# Nanobody design against a bacterial DUF4279 domain-containing protein

Target sequence: MDISGSFIFSIKDKRLNFKNIEDNLHIEPTKLIKKGQMVGKLKNFEAPFDIWSFEISITDYKNFFNDLLNLLELLNPYSQYIKEISLNYENVTIDCYLRTKYGQIGFQMDNKIINKLANLGLSLNYHILSYGEAAD

Starting nanobody, numbered sequentially along the chain: QVQLVESGGGLVQPGGSLRLSCAASGSISSLQPIGWYRQAPGEQRESVASMFKDGFIYYADSVKGRFTISRDNAKNTVALQMNSLKPEDTAVYYCHALDISRRRLSSYWGQGTQVTVSS

Structure prediction before any mutation:
Amino acid sequence: MDISGSFIFSIKDKRLNFKNIEDNLHIEPTKLIKKGQMVGKLKNFEAPFDIWSFEISITDYKNFFNDLLNLLELLNPYSQYIKEISLNYENVTIDCYLRTKYGQIGFQMDNKIINKLANLGLSLNYHILSYGEAAD
Amino acid sequence: QVQLVESGGGLVQPGGSLRLSCAASGSISSLQPIGWYRQAPGEQRESVASMFKDGFIYYADSVKGRFTISRDNAKNTVALQMNSLKPEDTAVYYCHALDISRRRLSSYWGQGTQVTVSS
């Protein structure tokens, strides 16, 4: 089954303390965006928030569970810090972007993943783009 | 691509000490973090200690002050010095590393080494 996409752990607020994040979260960000910065493929959209983010790719269905689990394991040592900033910043979440050519896909959120998200105090948001093709 | 091999487990009395070692093969320059997990019978595997590339070190609350993680980059080894051992430290200890490469996280696990703390 062909799916693709990404998991993105992100910290968003109208004003982030980027130095504090770098001092307490020892993960190199994939992207840093400042409010007002022009973004998007055509650089035609003004960023409404400061953003610190770390992105990993999803290349196929079989790796979906393990990719998410590995991301949660990377974040686990920072659980206290993540909970703290979640109280102080507008949005601290994991976003999952999925693309599929088919009208239907299925995947499981098992108890292990749910418990790890809860222990980190994180929501997981899904953004699914389906092209609606019938299975051959 | 990276192989991890643990050693140093065994049987020890409460209050004793053990030193675990993890030898890595292959490239470890992109590993972040590398460290130790443990799993007691009937329990889920839990993080014990992790070392990040920038020198940040994580310890689980249950082992802080008793365990020390260290790294020897020349020998491609990571060690866990375990002091003041308690029966509740009894578990299989696993070396674990995450490799961040080309927007992917890859997980590598050793085979595990048994630590038993018993009178």

Every structure and outcome here is a computed prediction, and no binding has been measured.

## The binder's CDR3 loop

Round 1: What happens with isoleucine in place of the binder's Arg103 and glutamate in place of its Leu105?

Result: Predicted binding is greatly reduced, and the starting design remains the baseline. There, Arg103 forms a backbone hydrogen bond with target Ser57. Leu105 rests against target Ile56, Asn70, Leu71 and Leu74, and its backbone hydrogen-bonds to Asn70. The variant has no reliable placement. A charge on this largely hydrophobic patch is a plausible cause, but the substitutions are not tested separately.

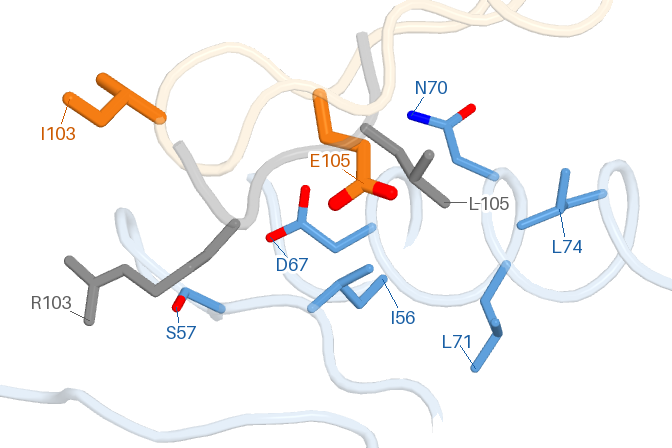
Isoleucine in place of Arg103 and glutamate in place of Leu105 near target Ile56, Ser57, Asn70 and Leu74, with old side chains gray, new ones orange and target residues blue. Throughout, dashed lines are the polar contacts of just the one model drawn; the text goes by what most predictions agree on, which may be fewer bonds.

Round 2: How does the binder fare with serine in place of Arg104?

Result: The predicted effect is negative. In the baseline, Arg104 hydrogen-bonds to target Thr59 and forms a salt bridge with target Asp67. Serine has neither arginine's reach nor its charge, which may be why the variant's position on the target becomes uncertain.

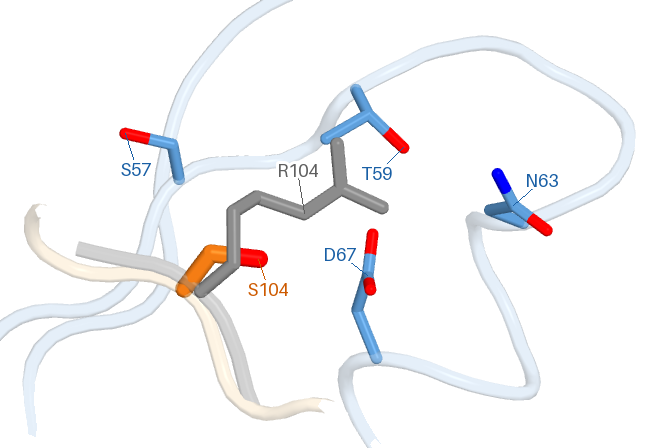
Serine in place of Arg104, with target Ser57, Thr59, Asn63 and Asp67.

Round 3: What about threonine in place of the binder's Ser107?

Result: This substitution is predicted to impair binding severely. Ser107 only grazes target Asn70, yet adding a methyl group leaves no dependable model of the complex. The contacts do not explain so large a loss.

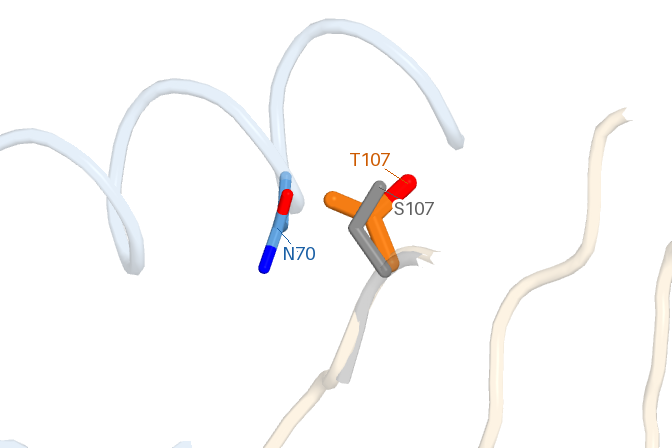
Threonine in place of Ser107, with target Asn70.

Round 4: What does phenylalanine do in place of the binder's Arg103?

Result: Predicted binding is essentially unchanged, so the baseline stands. The backbone hydrogen bond to target Ser57 survives, and the ring lies against target Thr30 and Glu55, while binder Gln32 in CDR1 loses its hydrogen bond to the backbone of target His26. Position 103 seems to contribute mainly through its backbone, which very different residues can supply.

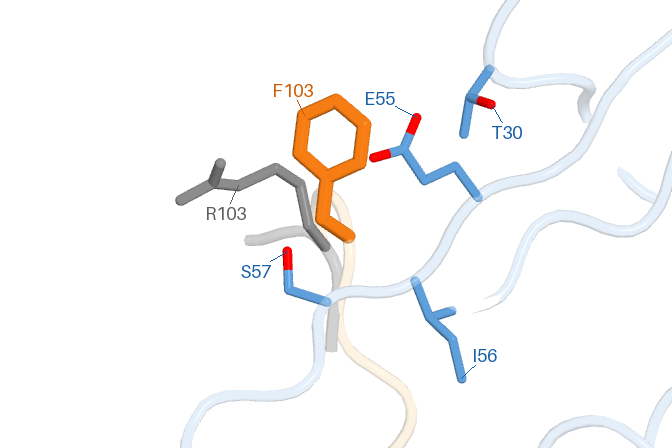
Phenylalanine in place of Arg103, with target Thr30, Glu55, Ile56 and Ser57.

Round 5: What follows from isoleucine in place of the binder's Leu98 together with phenylalanine in place of Leu105?

Result: The predicted effect is strongly negative. Both leucines sit against Asn70 and Leu74 on a target helix, and the variant finds no convincing fit. Since both replacements are hydrophobic, shape probably matters too: isoleucine branches closer to the backbone and phenylalanine is bulkier. Either could be responsible.

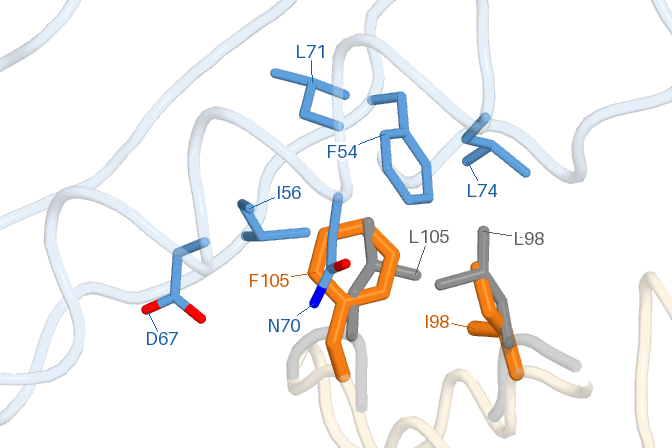
Isoleucine in place of Leu98 and phenylalanine in place of Leu105, with target Phe54, Ile56, Asn70, Leu71 and Leu74.

## Side chains of CDR2 and CDR3

Round 6: In CDR2, what is the effect of serine in place of the binder's Asp54?

Result: Predicted binding is improved, and this variant becomes the baseline. Like aspartate, serine hydrogen-bonds to and rests against His26 in a target loop, although binder Gln32 loses its bond to that residue's backbone. The contacts do not account for the gain. Perhaps a neutral hydroxyl costs less to draw out of water than a charged carboxylate.

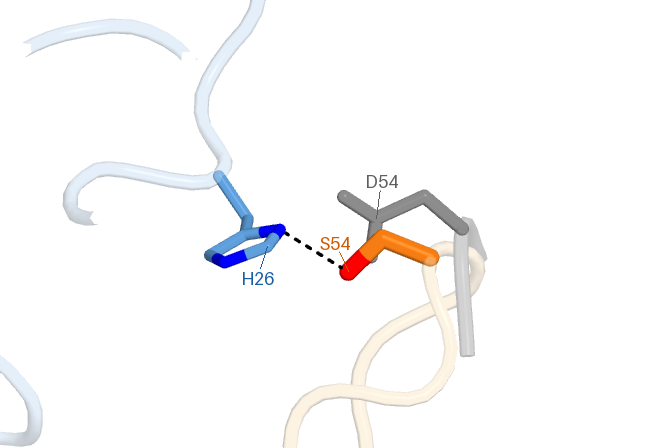
Serine in place of Asp54, with target His26.

Round 7: Back in CDR3, how does tyrosine do in place of the binder's Arg104?

Result: Tyrosine is predicted to impair binding. In the current baseline, Arg104 simply leans on target Thr59. Tyrosine touches both Thr59 and target Ser57, but neighbouring binder Arg103 loses a salt bridge it makes in this baseline with target Glu55. Together with round 2, this suggests that arginine's flexible length or its charge suits the spot.

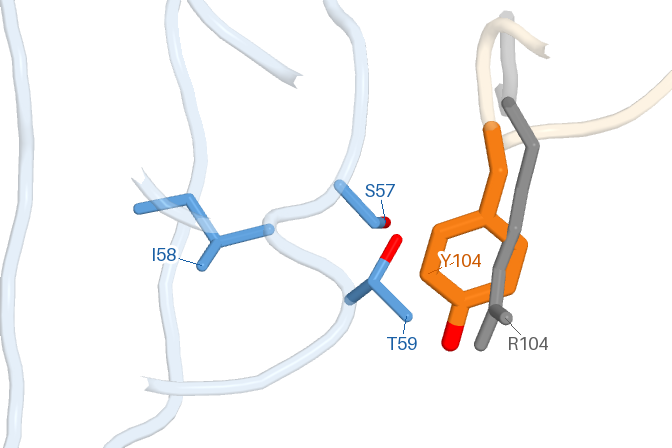
Tyrosine in place of Arg104, with target Ser57, Ile58 and Thr59.

Round 8: What changes with histidine in place of the binder's Ser54?

Result: Predicted binding is sharply reduced. Serine's hydrogen bond and packing with target His26 disappear, and histidine makes no lasting contact with the target. Histidine can form hydrogen bonds, but its ring may be too large to position one here.

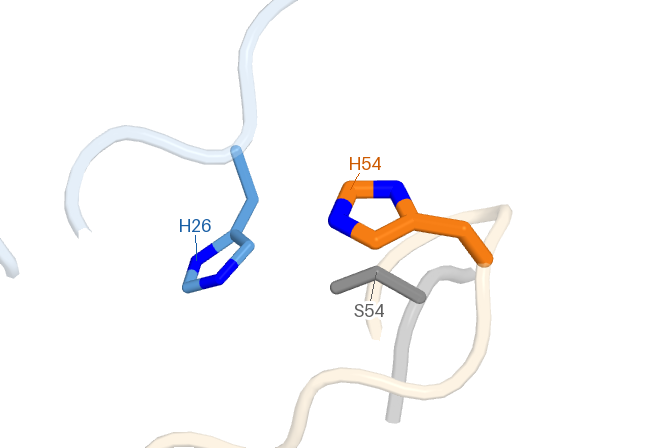
Histidine in place of Ser54, with target His26.

Round 9: What if the binder has asparagine in place of Phe52 and glutamate in place of Arg104?

Result: The pair has a large negative predicted effect, and the complex cannot be modelled with confidence. Phe52, in CDR2, covers Pro77 and Tyr78 in a target loop, a surface that small, polar asparagine would probably match poorly. Glutamate meanwhile reverses the binder's charge beside target Thr59. The loss cannot be assigned to either alone.

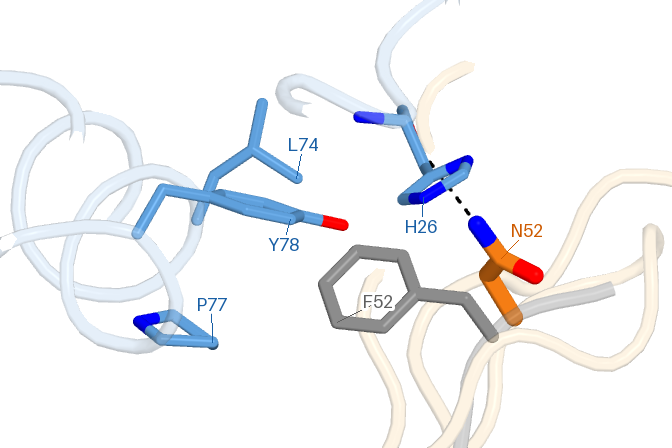
Asparagine in place of Phe52, with target His26, Leu74, Pro77 and Tyr78.

Round 10: And glycine in place of the binder's Phe56?

Result: Predicted binding is heavily reduced. This CDR2 ring lies against target His26 and Tyr78, spanning loops that are far apart in sequence. Glycine removes the side chain and makes the backbone more flexible. No trustworthy arrangement emerges, which suggests that the ring helps anchor the nanobody.

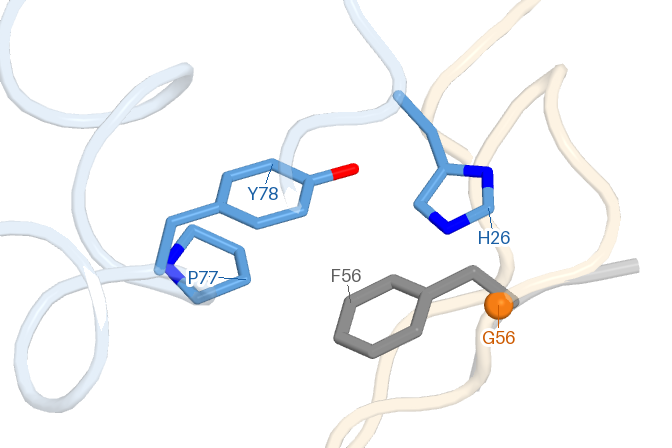
Glycine in place of Phe56, laid onto the earlier design's pose, with target His26, Pro77 and Tyr78.

Round 11: How does the binder respond to aspartate in place of Ser54 plus arginine in place of Leu98?

Result: The combination is predicted to impair binding greatly, and the binder's placement is unresolved. Aspartate restores the starting residue, which hydrogen-bonds to target His26 as serine does and is only moderately less favorable. Suspicion therefore falls on arginine, which brings a charge to where leucine meets target Asn70 and Leu74, though it is not tested on the baseline alone.

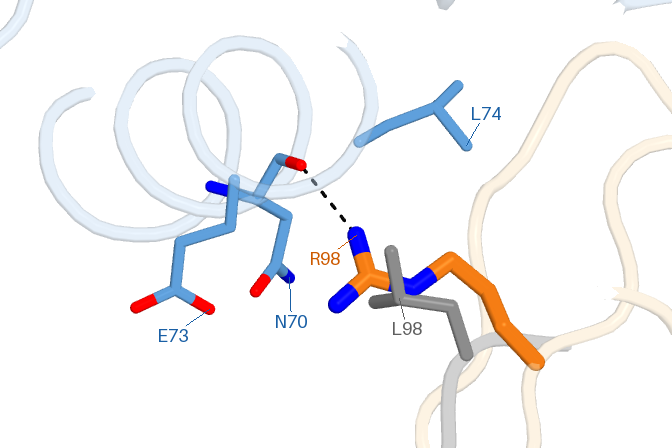
Arginine in place of Leu98, with target Asn70, Glu73 and Leu74.

Round 12: What comes of arginine in place of the binder's Leu105?

Result: The predicted effect is very negative, with no credible bound position. Leucine nestles among target Ile56, Asn70, Leu71 and Leu74, between a strand and a helix, where a long, charged side chain would probably be hard to bury. Along with rounds 1 and 5, this points to a need for a nonpolar residue of about leucine's size.

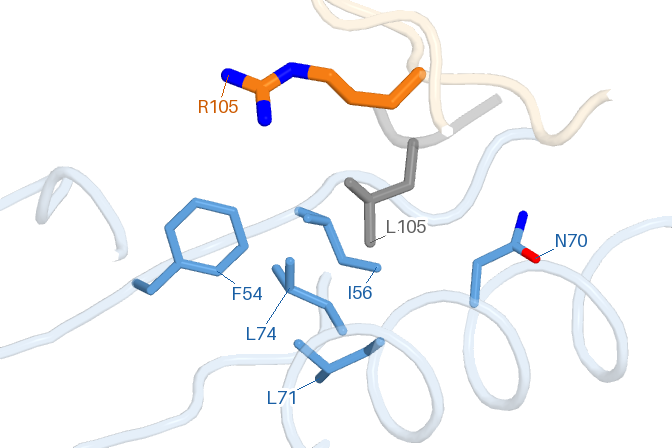
Arginine in place of Leu105, laid onto the earlier design's pose, with target Phe54, Ile56, Asn70, Leu71 and Leu74.

Round 13: What does glycine do in place of the binder's Ser54?

Result: Predicted binding is much reduced. Without serine's hydroxyl, the position loses its hold on target His26 and has no stable partner. Binder Lys53 gains a salt bridge with target Glu28, but this does not compensate. Being small is apparently not enough at position 54.

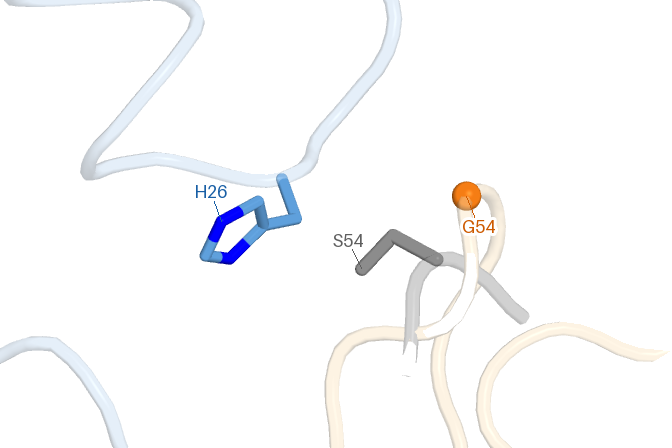
Glycine in place of Ser54, with target His26.

Round 14: What happens with isoleucine in place of the binder's Phe56 and glutamate in place of Arg104?

Result: Together they are predicted to impair binding substantially, and the way the proteins meet is left in doubt. Isoleucine is hydrophobic but lacks the flat ring that lies against target His26 and Tyr78. Glutamate again replaces the arginine resting on target Thr59. Other single substitutions at both positions are unfavorable, so both may contribute.

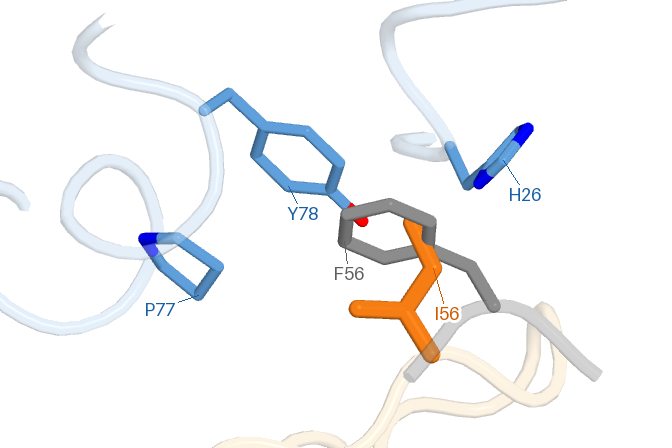
Isoleucine in place of Phe56, with target His26, Pro77 and Tyr78.

## Positions across the three CDR loops

Round 15: How does phenylalanine fare in place of the binder's Leu98?

Result: The predicted effect is positive, and the baseline now carries Phe98 alongside Ser54. The ring keeps leucine's contacts with target Asn70 and Leu74 and extends to Glu73 on the same helix. Binder Pro33, in CDR1, also comes to rest on Leu74. A broad, uncharged side chain probably covers this face of the helix more fully.

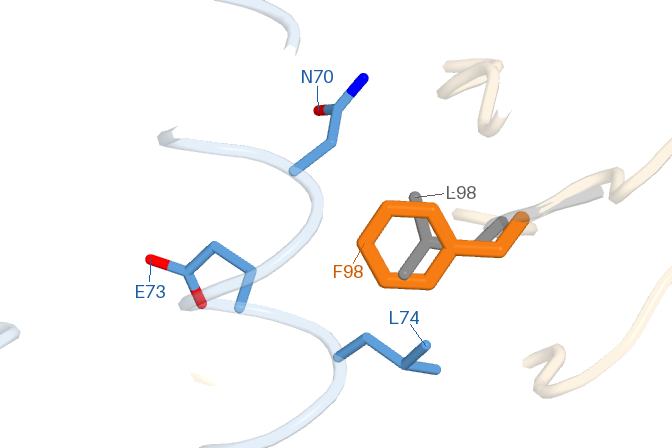
Phenylalanine in place of Leu98, with target Asn70, Glu73 and Leu74.

Round 16: What about leucine in place of the binder's Ser54?

Result: Predicted binding is reduced by a wide margin. Leucine's side chain cannot hydrogen-bond to target His26 and settles against nothing else on the target. Binder Ser107 also loses a hydrogen bond it makes in this baseline with target Asn70. Of the residues tried at position 54, only serine and aspartate engage His26, suggesting a need for a short side chain bearing oxygen.

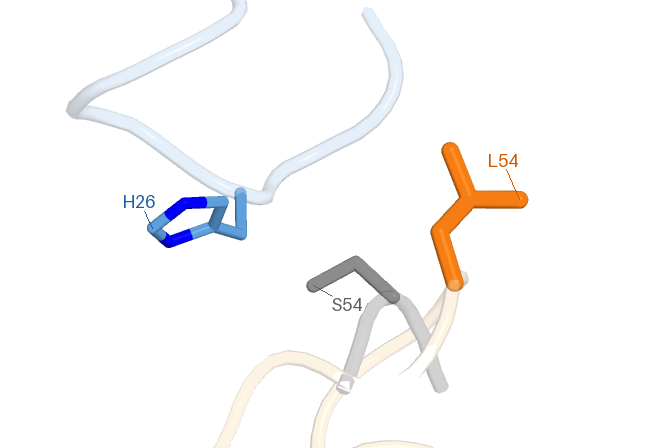
Leucine in place of Ser54, with target His26.

Round 17: What is the effect of serine in place of the binder's Pro33 together with glycine in place of Arg103?

Result: The pair is predicted to improve binding, and both substitutions join the baseline. Ser33 gives up proline's contact with target Leu74, which binder Phe52 now reaches. Gly103 keeps the backbone hydrogen bond to target Ser57 but loses the salt bridge with target Glu55. Hydrogen bonds from binder Arg104 to target Thr59 and from binder Ser107 to target Asn70 also go. These changes do not readily explain the gain. More flexible loops might settle better, but neither substitution can be credited alone.

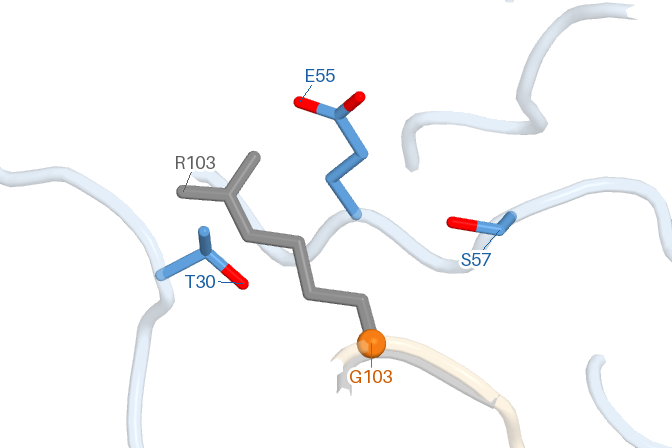
Glycine in place of Arg103, with target Thr30, Glu55 and Ser57.

## The whole interface

The best design overall comes from round 17 and carries Ser33, Ser54, Phe98 and Gly103. Its predicted binding is greatly improved over the start, and its interface is modelled with confidence.

Final nanobody: QVQLVESGGGLVQPGGSLRLSCAASGSISSLQSIGWYRQAPGEQRESVASMFKSGFIYYADSVKGRFTISRDNAKNTVALQMNSLKPEDTAVYYCHAFDISRGRLSSYWGQGTQVTVSS

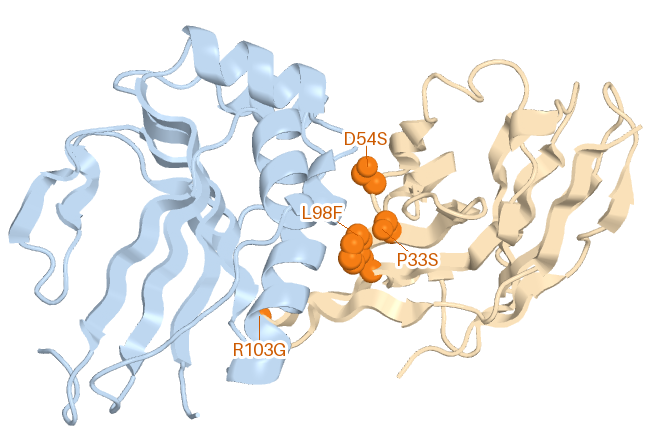
The final complex, with the target pale blue, the binder pale orange and the side chains that differ from the start shown as orange spheres.

Around the target helix bearing Asn70 and Leu74, the predictions favor well-fitted hydrophobic residues: phenylalanine at binder position 98 and leucine at 105, which also reaches target Ile56. Over the target's His26, Pro77 and Tyr78, they favor keeping the binder's Phe56 and probably Phe52, which is changed only as part of a pair. Binder position 54 does best with serine, a small, neutral hydrogen-bonding partner for target His26.

Binder position 103 needs its backbone bond to target Ser57 but apparently no particular side chain, whereas arginine is preferred at 104, beside target Thr59. The binder's Tyr37, Tyr58 and Ile100 meet target Glu73, Pro77 and Phe54 respectively, though their importance is untested.

The predictions argue against charge at binder positions 98 and 105, removing the rings at 52 and 56, replacing Arg104, putting threonine at 107, and placing glycine or a bulky side chain at 54.